# Designing a minibinder against a MarR family protein

The target is a MarR family protein: MIQTKSSLKPQDIVILLKIIALGQKSWFHHTIAQELGMSQSEVSQSLNRSKYAGLIDDARKKVNKIAFNEFLIHGVAYAFPQQPGALVRGMLTAHSAEPLNKIIQATDKYVWPYAKGLERGQAIEPLYPTAVEASLKDNDLYELLTLVDAIRVGRVREKEMAKRELEKRILNV

The starting minibinder is: NNPYSHMSSSELRENIAMAKIEIASAQAELAAEAGGGDEDKRQALRDLLKDDREMLKMLQQQLAAQ

Every structure and every effect on binding described here is a computer prediction, not a measurement.

## Mutant 1: E22Q

Q: Binder E22, in helix 1, packs against target F28, H29 and H30 and hydrogen-bonds to both histidines. Is predicted binding diminished in the E22Q mutant?

A: Yes, greatly, and no reliable complex emerges. Glutamine keeps the length but turns an acceptor into a donor, which may upset those bonds. The starting design remains the incumbent, our best so far.

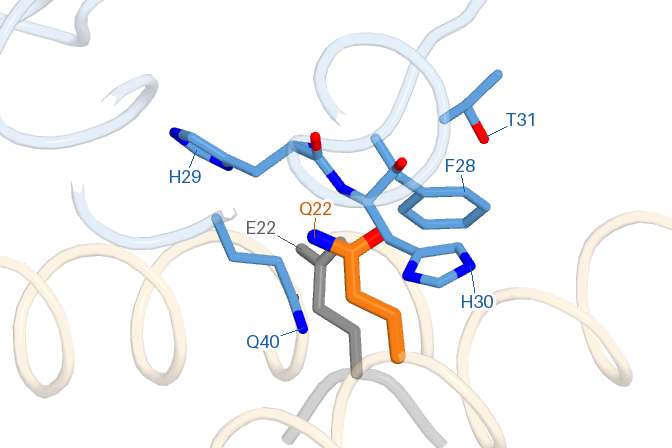
E22Q near target F28, H29, H30 and Q40, with the old side chain gray, the new one orange and target residues blue. Here and below, any dashes link polar atoms that lie close in one sampled model; a bond that most other predictions lack is treated as absent in the text.

## Mutant 2: E22I and D47E

Q: Alongside that same E22, we change binder D47 in helix 2, which hydrogen-bonds to target N48 and, through backbone, R60. Can E22I with D47E be regarded as beneficial?

A: No, the pair is predicted to be very detrimental and is dropped. The binder's placement becomes uncertain. Isoleucine's side chain cannot hydrogen-bond and glutamate may overreach, so either could be responsible.

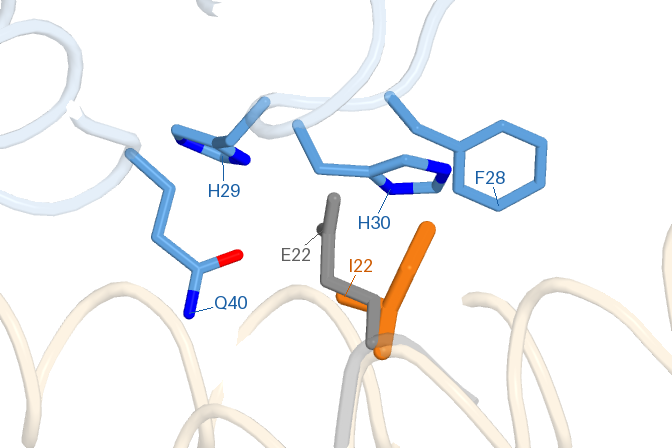
E22I overlaid on the earlier pose, near target F28, H29, H30 and Q40.

## Mutant 3: A19I, G36S and M55E

Q: Binder A19 and M55, one on each helix, rest against target F28, while G36 in the binder's loop has no steady contact. Plainly, do A19I, G36S and M55E help or harm binding?

A: They help, as modelled, and this mutant becomes the incumbent. I19 and E55 both keep the F28 contact, E55 adds a salt bridge to target K61, and S36 stays clear. Binder Y4 and M7 join in on F28 as M18 and E22 leave it. Binder N15 gains a hydrogen bond to target H30, while E22 loses its bond to the H29 backbone. Fuller packing and the new charge pair may both contribute.

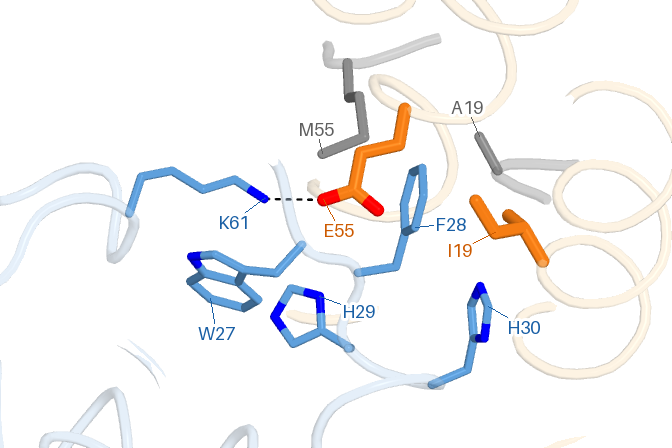
M55E and A19I near target W27, F28, H29, H30 and K61.

## Mutant 4: E39Q, L48N and D52M

Q: In binder helix 2, E39 grazes target M1, L48 packs against target H29 and Q40, and D52 grazes H29. Are E39Q, L48N and D52M likely to hurt the interaction?

A: Yes, they are predicted to hurt it badly, and none is kept. No dependable pose is found. Losing leucine's nonpolar packing is a plausible cause, though it is not tested alone here.

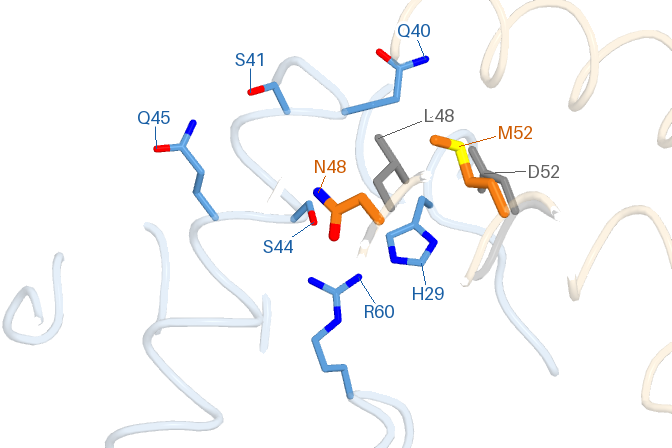
L48N and D52M overlaid on the earlier pose, near target H29, Q40, S44 and R60.

## Mutant 5: Q27E

Q: Binder Q27, in helix 1, makes no lasting target contact. What does Q27E do to predicted affinity?

A: It leaves it about the same, so the incumbent stays. E27 is also out of contact. Binder E29 loses its hydrogen bond to target S41, which suggests that bond matters little.

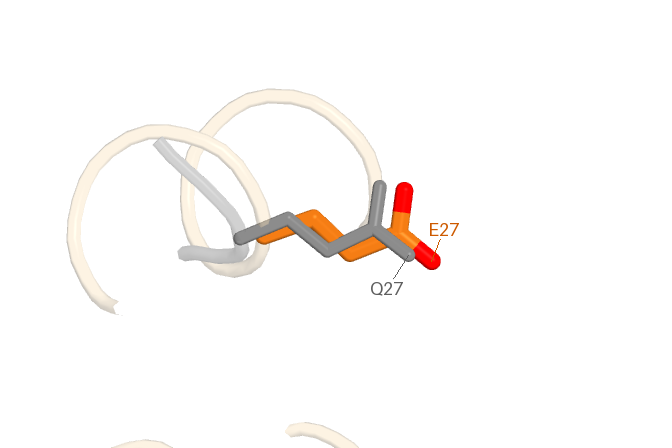
Q27E, with no target residue close enough to draw.

## Mutant 6: M18A and L48M

Q: Binder M18 lies against target H30, and binder L48 against target H29 and Q40. Would you estimate that M18A with L48M strengthens, weakens or preserves binding?

A: It weakens it sharply, by this estimate, and we discard the pair. The complex is poorly defined. Alanine may leave a gap, or flexible methionine may fit less snugly than branched leucine.

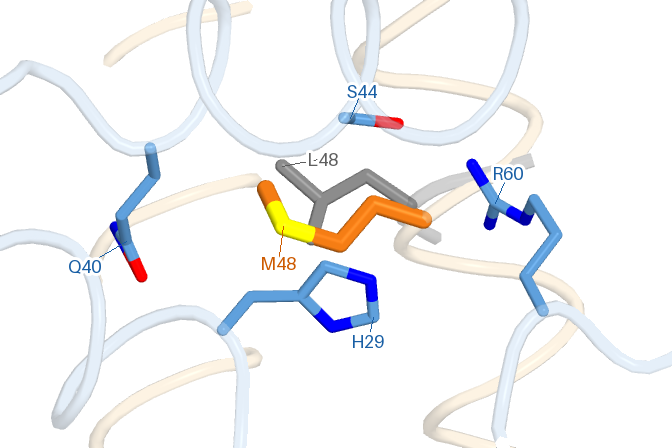
L48M near target H29, Q40, S44 and R60.

## Mutant 7: L48H

Q: Now only binder L48, the partner of target H29 and Q40, changes. Is predicted binding diminished in the L48H mutant?

A: Yes, severely, with no credible pose, so leucine stays. This substitution isolates the position: a flat, polar ring apparently cannot replace leucine's compact hydrophobic shape.

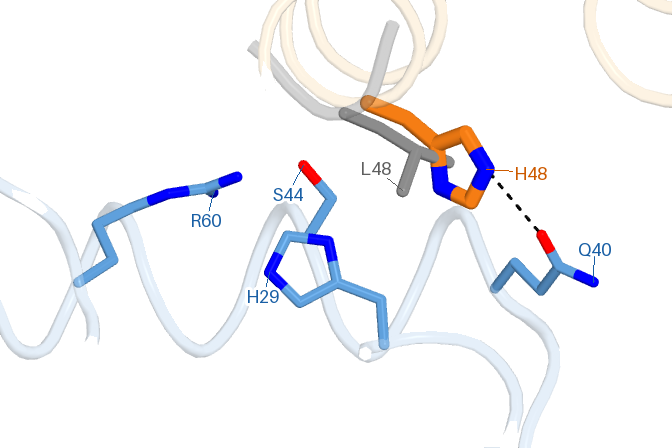
L48H near target H29, Q40, S44 and R60.

## Mutant 8: N1Q and E22N

Q: Binder N1 has no steady contact, while binder E22 now packs against target H30 and Q40 and bonds to the H30 backbone. Can N1Q with E22N be regarded as beneficial?

A: Yes, it is predicted to be beneficial, giving a new incumbent. N22 packs against and hydrogen-bonds to both H30 and Q40, although binder N15 loses its H30 bond. Q1 stays out of contact, so the shorter polar residue at 22 is the likelier, though unproven, explanation.

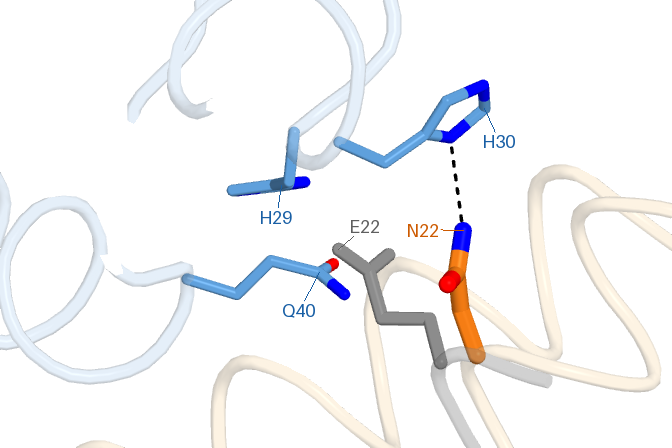
E22N near target H29, H30 and Q40.

## Mutant 9: A44V and D51L

Q: Binder A44 sits against target S44 and Q45, with a backbone hydrogen bond to S44. Binder D51 packs on and bonds to target H29 and forms a salt bridge with target R60. Plainly, do A44V and D51L help or harm?

A: They do great harm to predicted binding and are rejected. No convincing arrangement remains. Valine may crowd a close approach, and leucine cannot pair with arginine's charge.

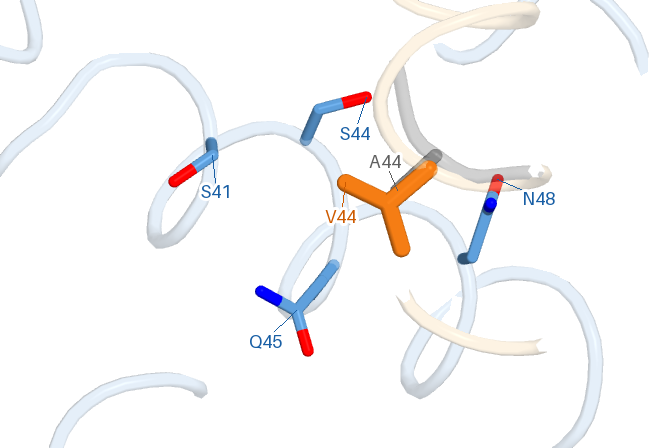
A44V overlaid on the earlier pose, near target S41, S44, Q45 and N48.

## Mutant 10: Y4E, I19S and E55Q

Q: Binder Y4, I19 and E55 all touch target F28, and also reach target S26, H30 and K61, respectively. Are Y4E, I19S and E55Q likely to hurt the interaction?

A: No, the predicted interaction stays about the same, and the incumbent holds. E4 and S19 lose contact, binder M7 leaves F28, and the K61 salt bridge goes. However, Q55 keeps F28 and bonds to the backbone of target W27, while binder D52 takes over D51's bond to target H29. The new bonds may compensate, or the lost contacts may be dispensable.

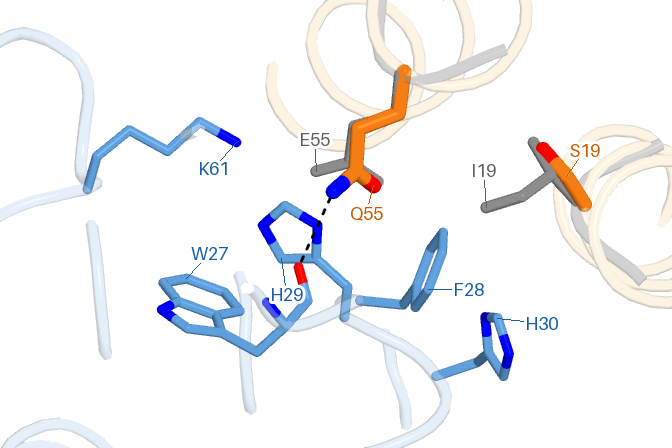
E55Q and I19S near target W27, F28, H29, H30 and K61.

## Mutant 11: D52S

Q: Binder D52 only brushes target H29 and Q40. What does D52S do to predicted affinity?

A: It raises it, and this mutant becomes the incumbent. S52 makes no steady contact, so new contacts do not explain the gain. Perhaps it helps to remove a charge with no good partner from the interface's edge.

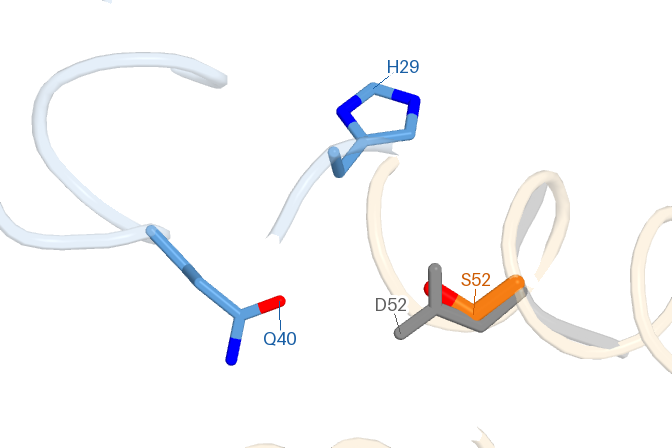
D52S near target H29 and Q40.

## Mutant 12: L48Q and E55F

Q: Binder L48 meets target H29 and Q40, while binder E55 meets target F28 and pairs with K61. Would you estimate that L48Q with E55F strengthens, weakens or preserves binding?

A: It weakens it greatly, by this estimate, and neither is kept. The binder finds no settled position. Replacing leucine may be enough, as with L48H, so we cannot judge phenylalanine separately.

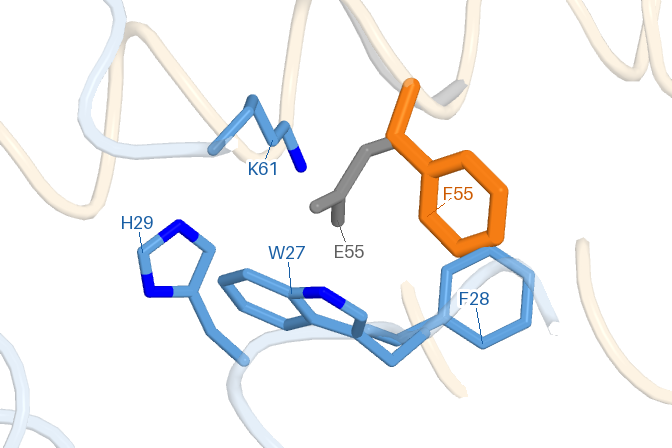
E55F overlaid on the earlier pose, near target W27, F28, H29 and K61.

## Mutant 13: N22P, E29Q and Q43H

Q: In the incumbent, binder N22 packs against target Q40, binder E29 bonds to target S41, and binder Q43 skims target N48. Is predicted binding diminished by N22P, E29Q and Q43H?

A: Yes, heavily, and we keep none. The pose is unreliable. Proline is the chief suspect, since it lacks the backbone hydrogen that helps hold a helix together.

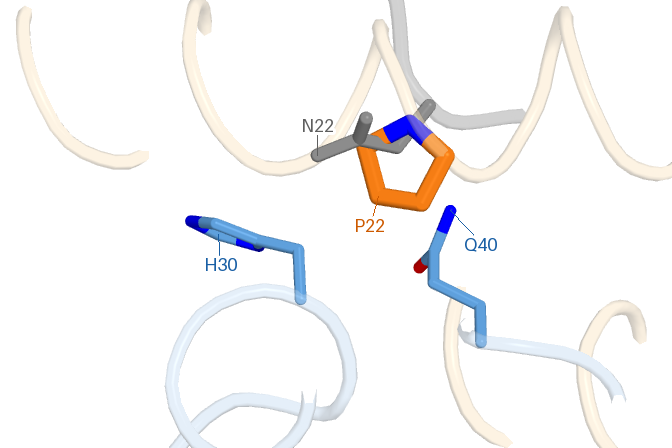
N22P overlaid on the earlier pose, near target H30 and Q40.

## Mutant 14: M58D

Q: Binder M58, in helix 2, has no steady target contact. Can M58D be regarded as beneficial?

A: No, it is predicted to be inconsequential and is not adopted. D58 is likewise out of contact, which probably explains why so different a side chain is tolerated.

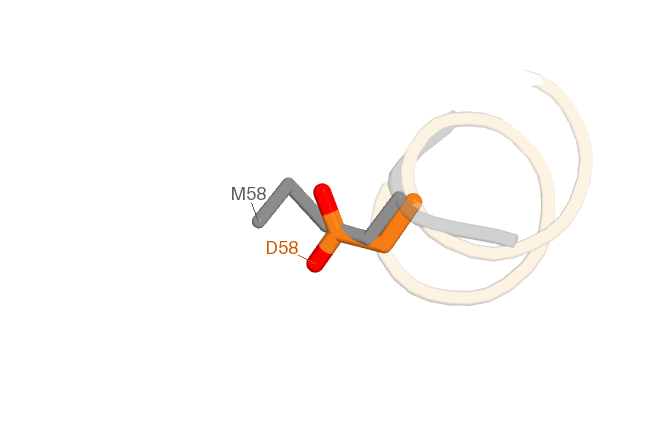
M58D, with no target residue near enough to show.

## Mutant 15: N22E, L59W and Q62E

Q: Binder N22 touches target Q40, binder L59 touches target F28, and binder Q62 has no regular partner. Plainly, do N22E, L59W and Q62E help or harm?

A: They harm predicted binding considerably, and the incumbent stands. No trustworthy complex forms. Earlier incumbents accommodated glutamate at 22, so bulky tryptophan crowding F28 is a reasonable suspicion, though the effects are not separated.

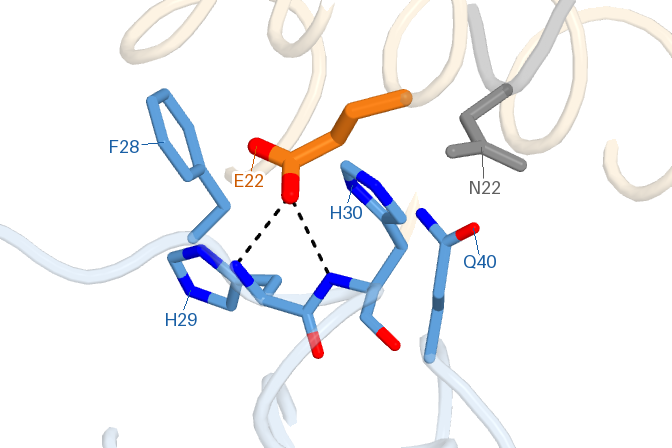
N22E near target F28, H29, H30 and Q40.

## Mutant 16: M18N and D47Q

Q: Binder M18 packs against target H30, and binder D47 hydrogen-bonds to target N48. Are M18N and D47Q likely to hurt the interaction?

A: Yes, the predicted damage is large, and both are dropped. The placement is again uncertain. Shortening M18 may cost packing and lengthening D47 may misalign its bond, but neither position is changed alone.

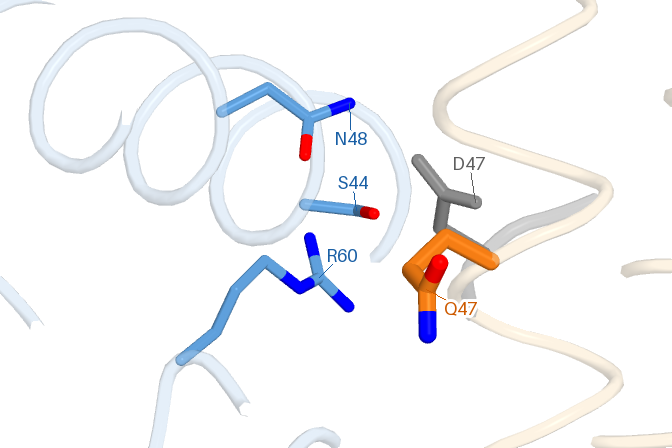
D47Q near target S44, N48 and R60.

## Mutant 17: D40S

Q: Binder D40, in helix 2, lightly touches target T4 and K5. What does D40S do to predicted affinity?

A: It leaves it essentially alone, so we keep the incumbent. S40 still grazes T4, and binder E39 now packs against target I2. These peripheral contacts seem to count for little.

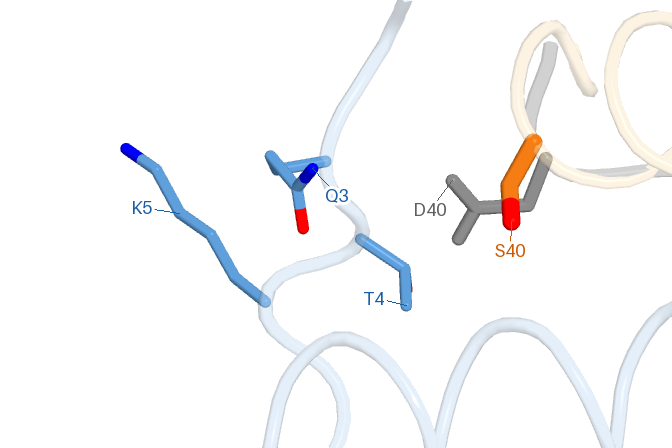
D40S near target Q3, T4 and K5.

## Mutant 18: P3I and N22R

Q: Binder P3, in the opening loop, grazes target S26, and binder N22 rests on target Q40. Would you estimate that P3I with N22R strengthens, weakens or preserves binding?

A: It weakens it greatly, by this estimate, and is discarded. R22 packs on and bonds to target H30, and I3 grazes S26 and F28, but the pose shifts. Binder D40 and A44 find new contacts while Y4, M7 and N15 all leave target F28. Arginine's length may force the move, though P3I could contribute.

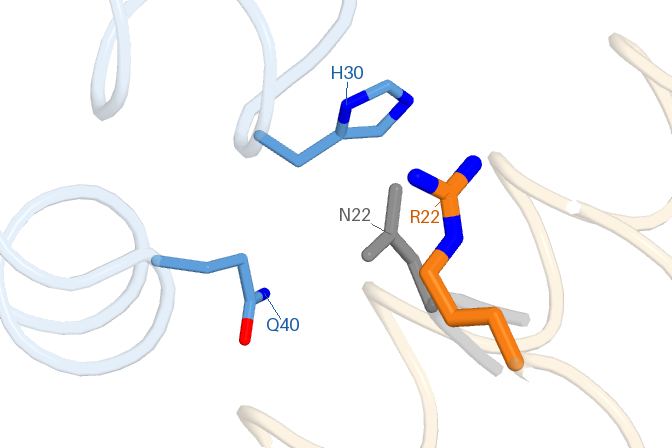
N22R near target H30 and Q40.

## Mutant 19: A17K and N22T

Q: Binder A17, in helix 1, has no steady contact, and binder N22 packs against target Q40. Is predicted binding diminished by A17K with N22T?

A: No, it is enhanced, and this mutant becomes the incumbent. T22 both packs against and hydrogen-bonds to Q40, K17 stays out of contact, and binder D51 loses its bond to target H29. Threonine's short reach and hydroxyl probably suit this spot, although A17K may share the credit.

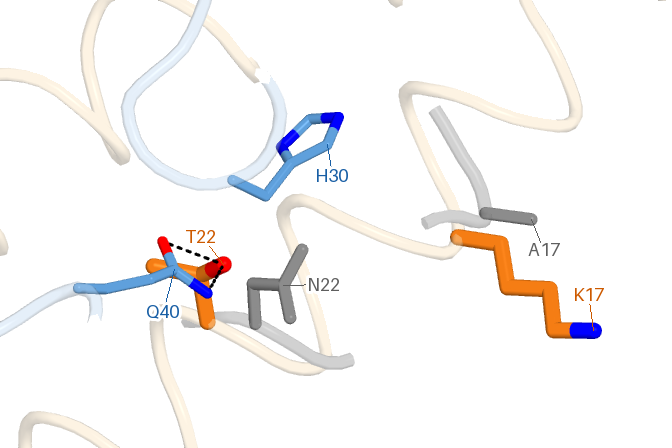
N22T and A17K, with target H30 and Q40.

## What this target wants

Mutant 19 is the best design overall: QNPYSHMSSSELRENIKMIKITIASAQAELAAEAGSGDEDKRQALRDLLKDSREELKMLQQQLAAQ

It carries N1Q, A17K, A19I, E22T, G36S, D52S and M55E. Its interface is confidently modelled, and its predicted binding is far better than the starting design's.

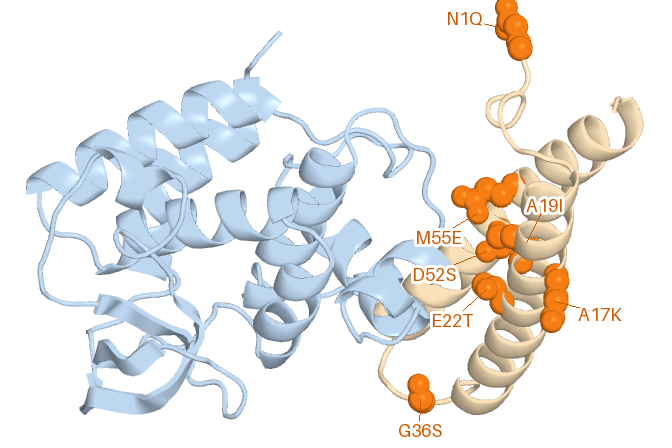
The final complex, with the target pale blue, the binder pale orange and side chains that differ from the start as orange spheres.

The predictions favor leucine at binder position 48, against target H29 and Q40. Every mutant replacing it fares much worse. At binder position 22 they favor a short polar residue, threonine or asparagine, that can hydrogen-bond to target Q40. Glutamine there is damaging on its own, and mutants containing isoleucine, proline or arginine also do poorly.

Target F28 is covered by binder Y4, M7, N15, I19, E55 and L59, largely through nonpolar packing, though this patch tolerates some loss of contact. Binder E55 also pairs with target K61, but that salt bridge appears replaceable.

On evidence from combined substitutions only, the predictions favor keeping binder M18 against target H30, a small A44 against target S44 and Q45, and the short acids D47 and D51 facing target N48 and R60. They prefer serine to aspartate at binder position 52, and are indifferent to the substitutions tried at 27, 40 and 58. Above all, they argue against polar replacements for binder L48 and against extra length at position 22.